# Edits to a minibinder against a transcriptional regulator

The target is a transcriptional regulator from the Rhizobium/Agrobacterium group, possibly one domain of it.

Target sequence: MSDTKPNYDSVAASEHFQRVIRETFGQDERPAEIKHVAEVYLNMISILDIVFAMGQAFESMQLTSEQRQLFDRARGPLQSLMHGIGTGVTNLAPSKGEPDGDA

Starting binder: MSKLDRFDEIEESFDRNLEELQEAQRKGSSAKRLIRLIIRTYGTTSIDIARLLIDAIDDPERKEELRSLIDFWENFFNPFGIFAN

Backbone model:
């Protein structure tokens, strides 16, 4: 018997969370706040981490010439995305460049 | 059109979206607008690149597993209406 992950049904989990959020907050019109913006940047990091992990896993494999070209081509844009997210998060921080922030 | 040419299109779209996001941040736009621009700028670009890489995978079971993961994230952000509404 192989050692497999816990038996999670990711589609069912996603549908469940989407329903809970919609039922709980579907008519909530309160404005989003800066902390919610930061959470979205964290979600973008999570997606990007998956893509980087795929790239690293594929680099350890025997790739065709065409596959290698595609993954090499993607490296620059993926690095630019990560750096851009970091810059965006830094620009949300209240301490940088603000007179009160240095206190 | 080659997959390499598709990367050029993705980068051009990313650059345009990033400029709009950066301007919105400098102007102190609402958090709702910033969230929409962040997902459009980074979310769609990350997903587009991931799909191009996944399409290059030879192992059909691994390809399908990775497609399901990317579909989850894309569907997770689109149906909640944080940015589409």
């Amino acid at each position: 018997m192989s050692d497999t992950k816990p038996n999670y049904d990711s589609v069912a989990a996603s549908e469940h969370f989407q329903r809970v959020i919609r039922e709980t907050f579907g008519q909530d019109e309160r404005p989003a706040e800066i902390k919610h913006v930061a959470e979205v940047y964290l979600n973008m990091i999570s997606i990007l981490d998956i893509v980087f992990a795929m790239g690293q896993a594929f680099e350890s494999m025997q790739l065709t010439s065409e596959q290698r070209q595609l993954f090499d081509r993607a490296r620059g844009p993926l690095q630019s995305l990560m750096h851009g997210i970091g810059t965006g998060v830094t620009n949300l921080a209240p301490s940088k460049g603000e007179p009160d922030g240095d206190a | 059109m080659s997959k390499l040419d598709r990367f050029d299109e993705i980068e051009e779209s990313f650059d345009r979206n990033l400029e709009e996001l950066q301007e919105a941040q400098r102007k102190g736009s609402s958090a709702k607008r910033l969230i929409r621009l962040i997902i459009r700028t980074y979310g769609t670009t990350s997903i587009d690149i991931a799909r191009l890489l996944i399409d290059a995978i030879d192992d059909p079971e691994r390809k399908e597993e990775l497609r399901s993961l990317i579909d989850f994230w894309e569907n997770f952000f689109n149906p909640f209406g944080i940015f589409a509404n």

All structures and outcomes here are computational predictions; none comes from an assay.

1. With L4W/L21D/T45S, predicted binding fell far below that of the starting design. Binder Leu4 had rested against target Gln69, Leu70 and Arg73, Thr45 against target Leu81, and Leu21 had grazed target Tyr41. The variant could not be placed reliably, so the cause was unclear.

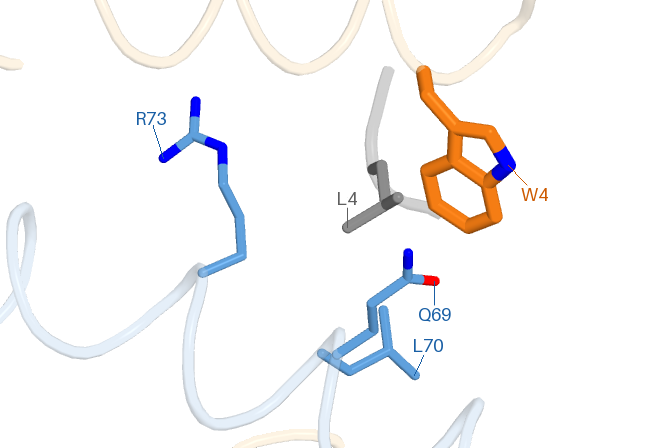
L4W, laid onto the earlier pose, beside target Gln69, Leu70 and Arg73, with the old side chain gray, the new one orange and target residues blue. These views use one predicted model apiece and draw its polar contacts as dashes; the text follows the consensus of the predictions, so the two can differ.

2. Owing to F14Y/L66Y, the modelled complex strengthened greatly, and this became the working design. Binder Tyr14 kept the phenylalanine's contact with target Leu81 and added a hydrogen bond to the backbone of target Ser80, which only the new hydroxyl made possible. Binder Tyr66 covered target Met54, as leucine had. Either edit could have contributed.

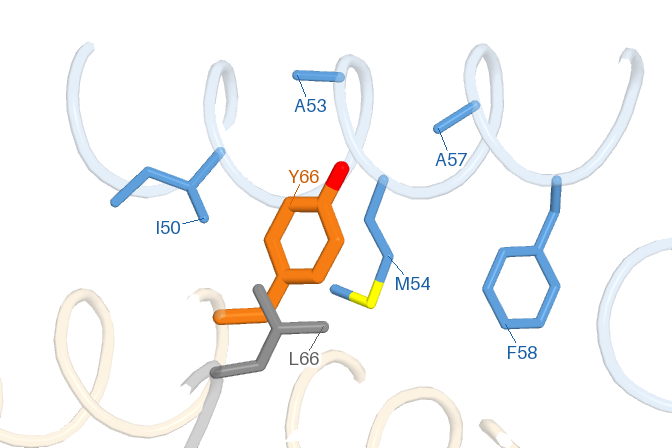
L66Y with target Ile50, Met54 and Phe58.

3. As for K3P/S46A/L53M, predicted binding improved, and all three edits were kept. Binder Met53 retained target Phe71 and Ala74, giving up Met54 and Leu70 but reaching Phe58; its flexible side chain may have suited this aromatic patch. Binder Pro3 stayed on target Leu70, while Ala46 removed a hydroxyl from beside target Ile47, Val51 and Leu81.

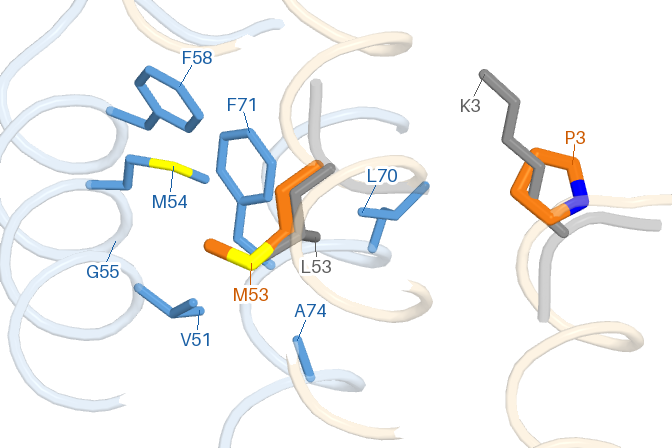
L53M and K3P with target Phe58, Leu70, Phe71 and Ala74.

4. L4F/I57L/F77L left predicted binding about the same, and the working design stood. Binder Phe4 added target Leu70 to Gln69 and Arg73, Leu57 added target Met61 to Phe58, and Leu77 held target Met44 and Ile47 like its predecessor. Extra hydrophobic contact brought no net gain.

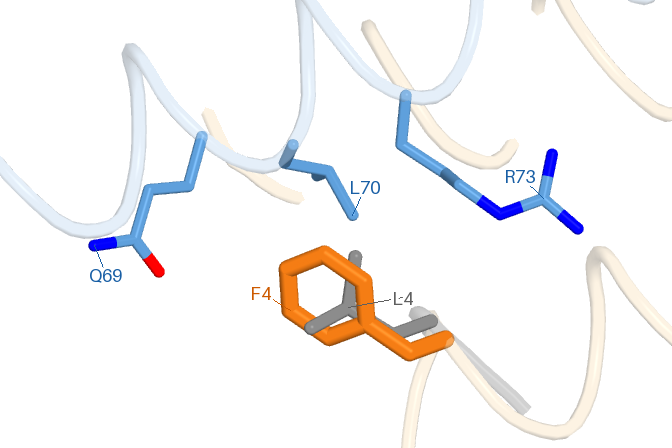
L4F with target Gln69, Leu70 and Arg73.

5. With F7L/L52V/F77L, the modelled complex strengthened, and the set was carried forward. Binder Leu7 covered target Leu70, Arg73 and Ala74 without needing a ring, and Val52 settled against target Leu70, which leucine had only brushed. Binder Leu77 kept target Met44 but lost Ile47. Closer fit around target Leu70 was a plausible explanation.

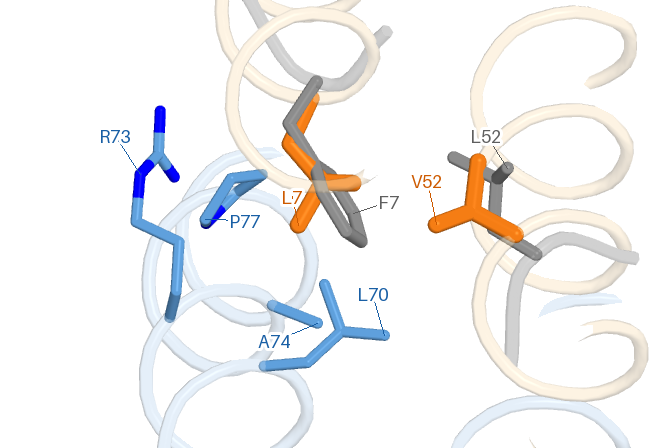
F7L and L52V with target Leu70, Arg73 and Ala74.

6. After Y14G/G43R/A50E, predicted binding suffered badly. Glycine at binder position 14 lost both the hydrogen bond to target Ser80 and the contact with Leu81. Binder Glu50 put a charge against hydrophobic target Val51, and Arg43 found no stable partner where glycine had skimmed target Met44.

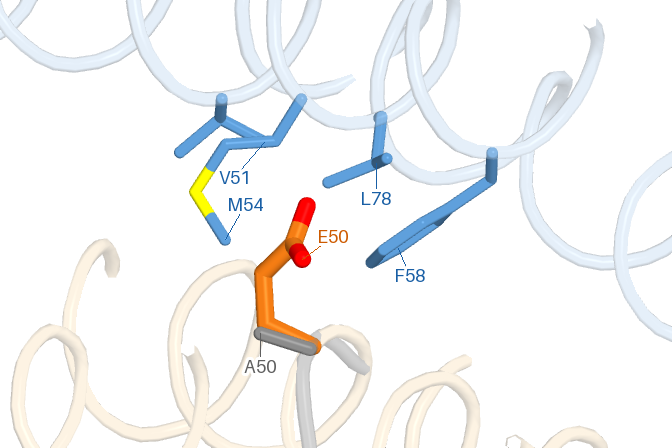
A50E with target Val51, Met54 and Leu78.

7. I35Y/Y42W/I49G was predicted to be a large regression and gave no trustworthy pose. Binder Ile35 had lain on target His36, Val37 and Val40, and Ile49 on target Leu78. Binder Tyr42 had sat among target Tyr41, Met44 and Ile85, hydrogen-bonded to the Gly84 backbone. Enlarging two side chains and deleting another probably spoiled the second helix's fit.

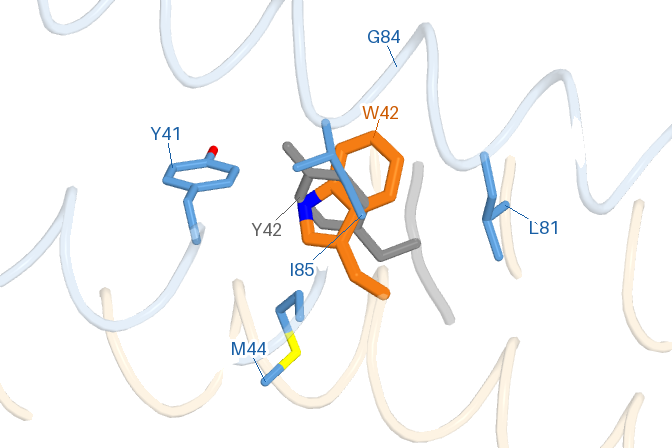
Y42W with target Tyr41, Met44, Gly84 and Ile85.

8. Owing to I49L/I54F, the predicted complex weakened. Binder Leu49 reached target Pro77 as well as Leu78, and Phe54 kept target Met54 and Phe58. Nearby, however, binder Met53 left target Phe58 and Ala56 left target Phe71, suggesting that the new shapes shifted the helix.

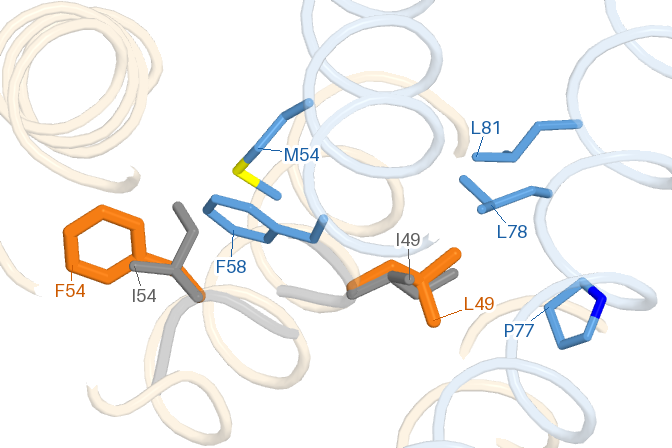
I49L and I54F with target Met54, Phe58, Pro77 and Leu78.

9. With R16E/W73I, predicted binding was essentially unaffected, and neither edit was kept. Binder position 16 had no lasting target contact with either charge. Binder Ile73 lost the tryptophan's contact with target Ser46 but held Ile47 and Ile50, so a smaller hydrophobic group appeared sufficient.

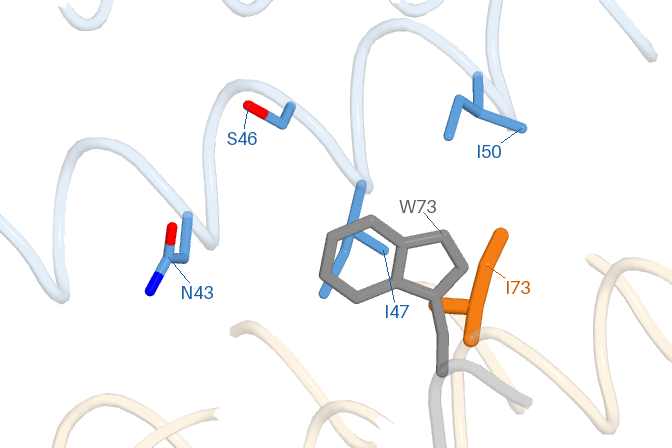
W73I with target Ser46, Ile47 and Ile50.

10. P3A/E11D/A50H scored far below the working design in predicted binding. Binder Ala3 still met target Leu70, and Asp11 preserved the salt bridge to target Arg73. Binder His50 extended beyond target Val51 to Met54 and Leu78; a bulky polar ring in that nonpolar space was the likeliest culprit, though untested alone.

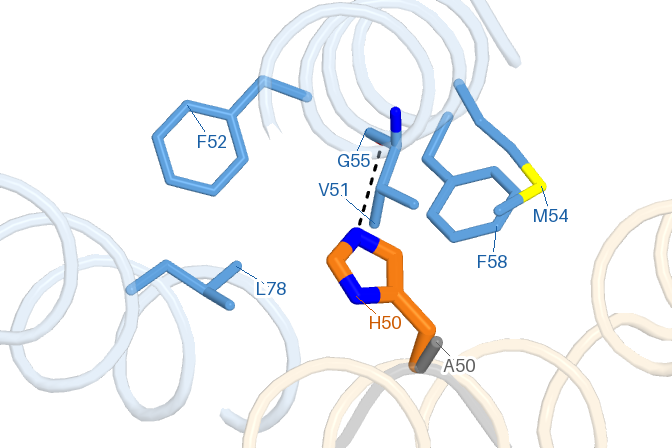
A50H with target Val51, Met54 and Leu78.

11. With L7R/I49T/A50L, the modelled complex weakened sharply, leaving no dependable pose. Binder Arg7 would have brought positive charge beside target Arg73, Thr49 a hydroxyl to target Leu78, and Leu50 extra bulk to target Val51. Any of these could have hurt.

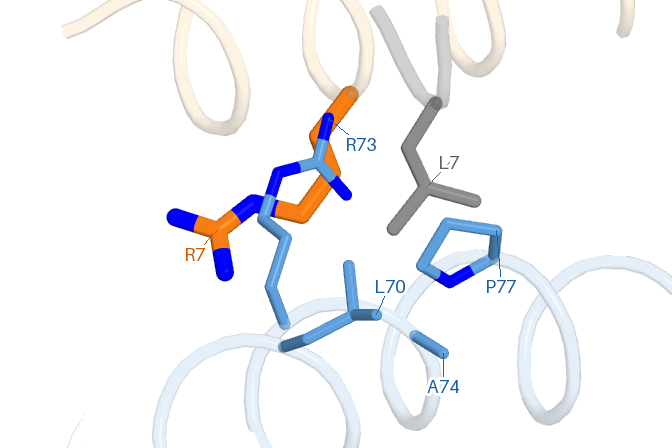
L7R, laid onto the earlier pose, with target Leu70, Arg73 and Ala74.

12. As for R26K/I38T/G43S, predicted binding dropped steeply. Binder Thr38 held only target Tyr41, whereas isoleucine had also covered Val40 and Met44, so the smaller polar residue probably left this patch underfilled. Binder Ser43 now pressed on target Met44, and position 26 remained out of steady contact.

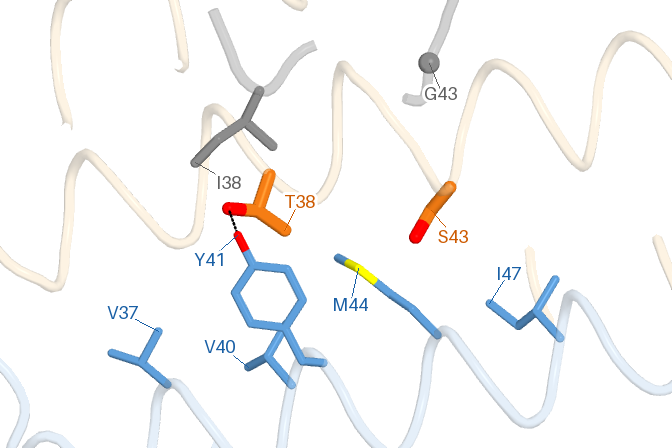
I38T and G43S with target Val40, Tyr41 and Met44.

13. L7Q/I49L/M53V was another large predicted regression. Binder Gln7 hydrogen-bonded to the backbone of target Leu70 but no longer packed against it or Ala74. Binder Val53 kept target Phe58 and Phe71 yet lost Gly55 and Ala74, while Leu49 again added target Pro77. The lost hydrophobic coverage may have outweighed the new bond.

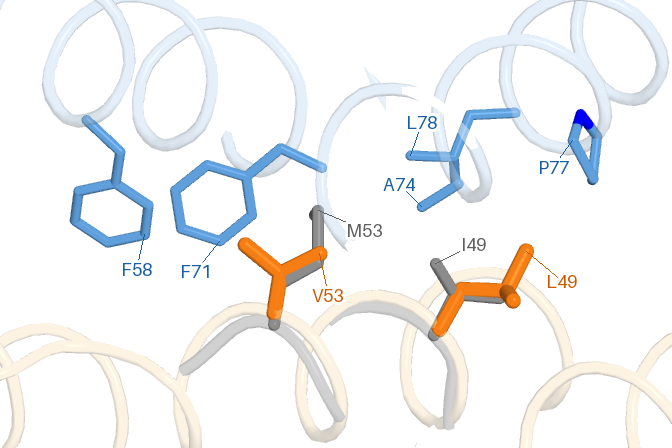
M53V and I49L with target Phe58, Phe71, Ala74 and Pro77.

14. Owing to I47N/I70Y, the predicted complex became much weaker. Binder Tyr70 spread from target Met54 onto Ile50 and Val51, hydrogen-bonding to the latter's backbone, but binder Leu69 left target Ile50. Binder Asn47 lost the hydrophobic contact with target Ile47. Either that loss or crowding by the ring could have been responsible.

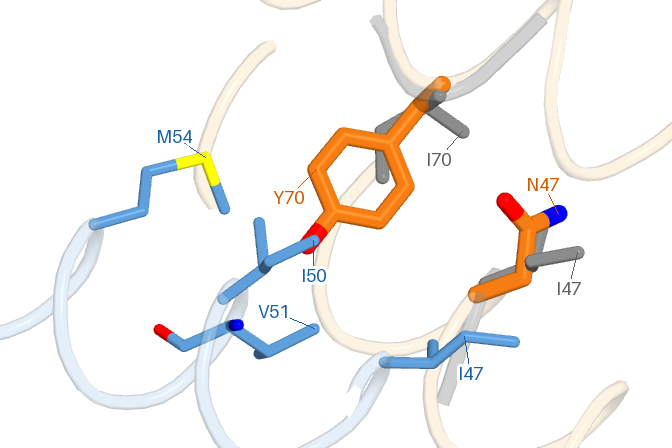
I70Y and I47N with target Ile47, Ile50, Val51 and Met54.

15. After R26Y/G43P/R62I, predicted binding suffered heavily. Binder Pro43 met target Met44 and Ile47, but binder Ile38 and Tyr42 both lost target Met44; a mid-helix proline may have distorted this stretch. Binder Ile62 gained a firmer contact with target Met61, and Tyr26 made no stable one.

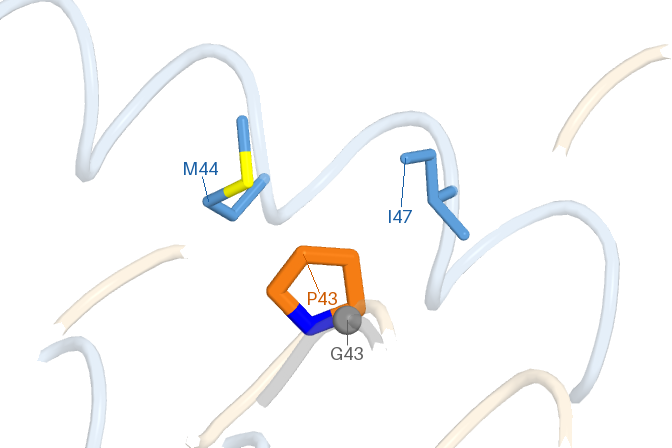
G43P with target Met44 and Ile47.

16. E11A/V52T/A56S fell far short of the working design in predicted binding. Binder Ala11 gave up the salt bridge to target Arg73, and Thr52 only grazed target Leu70. Binder Ser56 kept its backbone hydrogen bond to target Gln67 but lost Phe71. Both new hydroxyls probably suited their nonpolar neighbours poorly.

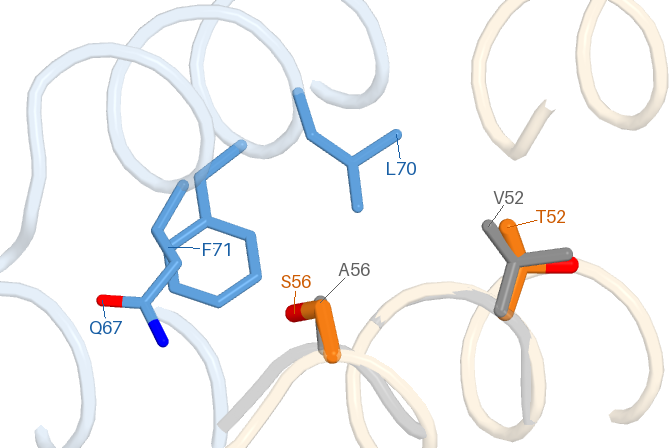
A56S and V52T with target Gln67, Leu70 and Phe71.

17. With I38F/Y42W, the modelled complex weakened greatly. Binder Phe38 kept target Met44 and reached Leu92 but abandoned Val40 and Tyr41. Binder Trp42 turned toward target Leu81 and Gly88, losing Tyr41, Met44 and the hydrogen bond to Gly84. The larger rings apparently did not fit the original seats.

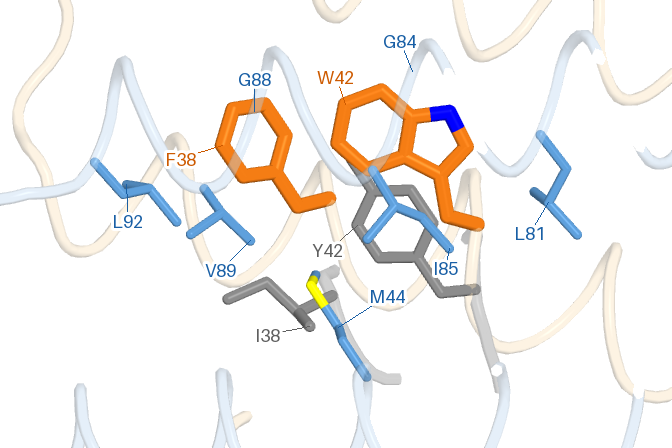
Y42W and I38F with target Met44, Leu81, Gly84 and Leu92.

The best design came from step 5 and carried K3P/F7L/F14Y/S46A/L52V/L53M/L66Y/F77L. It was predicted to bind far better than the start, with a confidently modelled interface.

Final binder: MSPLDRLDEIEESYDRNLEELQEAQRKGSSAKRLIRLIIRTYGTTAIDIARVMIDAIDDPERKEEYRSLIDFWENFLNPFGIFAN

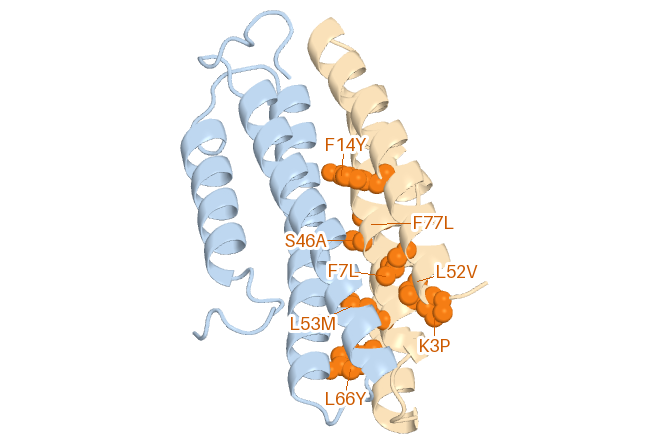
The final complex, with the target pale blue, the binder pale orange and side chains that differ from the start as orange spheres.

The predictions favored a closely fitted hydrophobic face, although every step combined edits, so individual preferences remain inferences. The binder's second helix carried the centre, with Ile35 and Ile38 on target Val40, Ile47 on target Ile47, Ile49 on target Leu78, Val52 on target Leu70, and Met53, Ile54 and Ala56 across target Met54, Phe58 and Phe71. Binder Leu7 also covered target Leu70, while Tyr66 and Ile70 covered target Met54.

The favored polar anchors were binder Tyr14 and Tyr42, bonded to the backbones of target Ser80 and Gly84, and acidic residues at binder positions 8 and 11, facing target Arg73. Binder positions 4, 57, 73 and 77 tolerated other hydrophobic residues.

The models favored keeping binder Gly43 and Ala50 small, since every variant enlarging either fared far worse. They also argued against polar residues at binder positions 7, 38, 47, 49 and 52, and against tryptophan at 42. Added contacts were no guarantee of better predicted binding, especially when existing ones were displaced.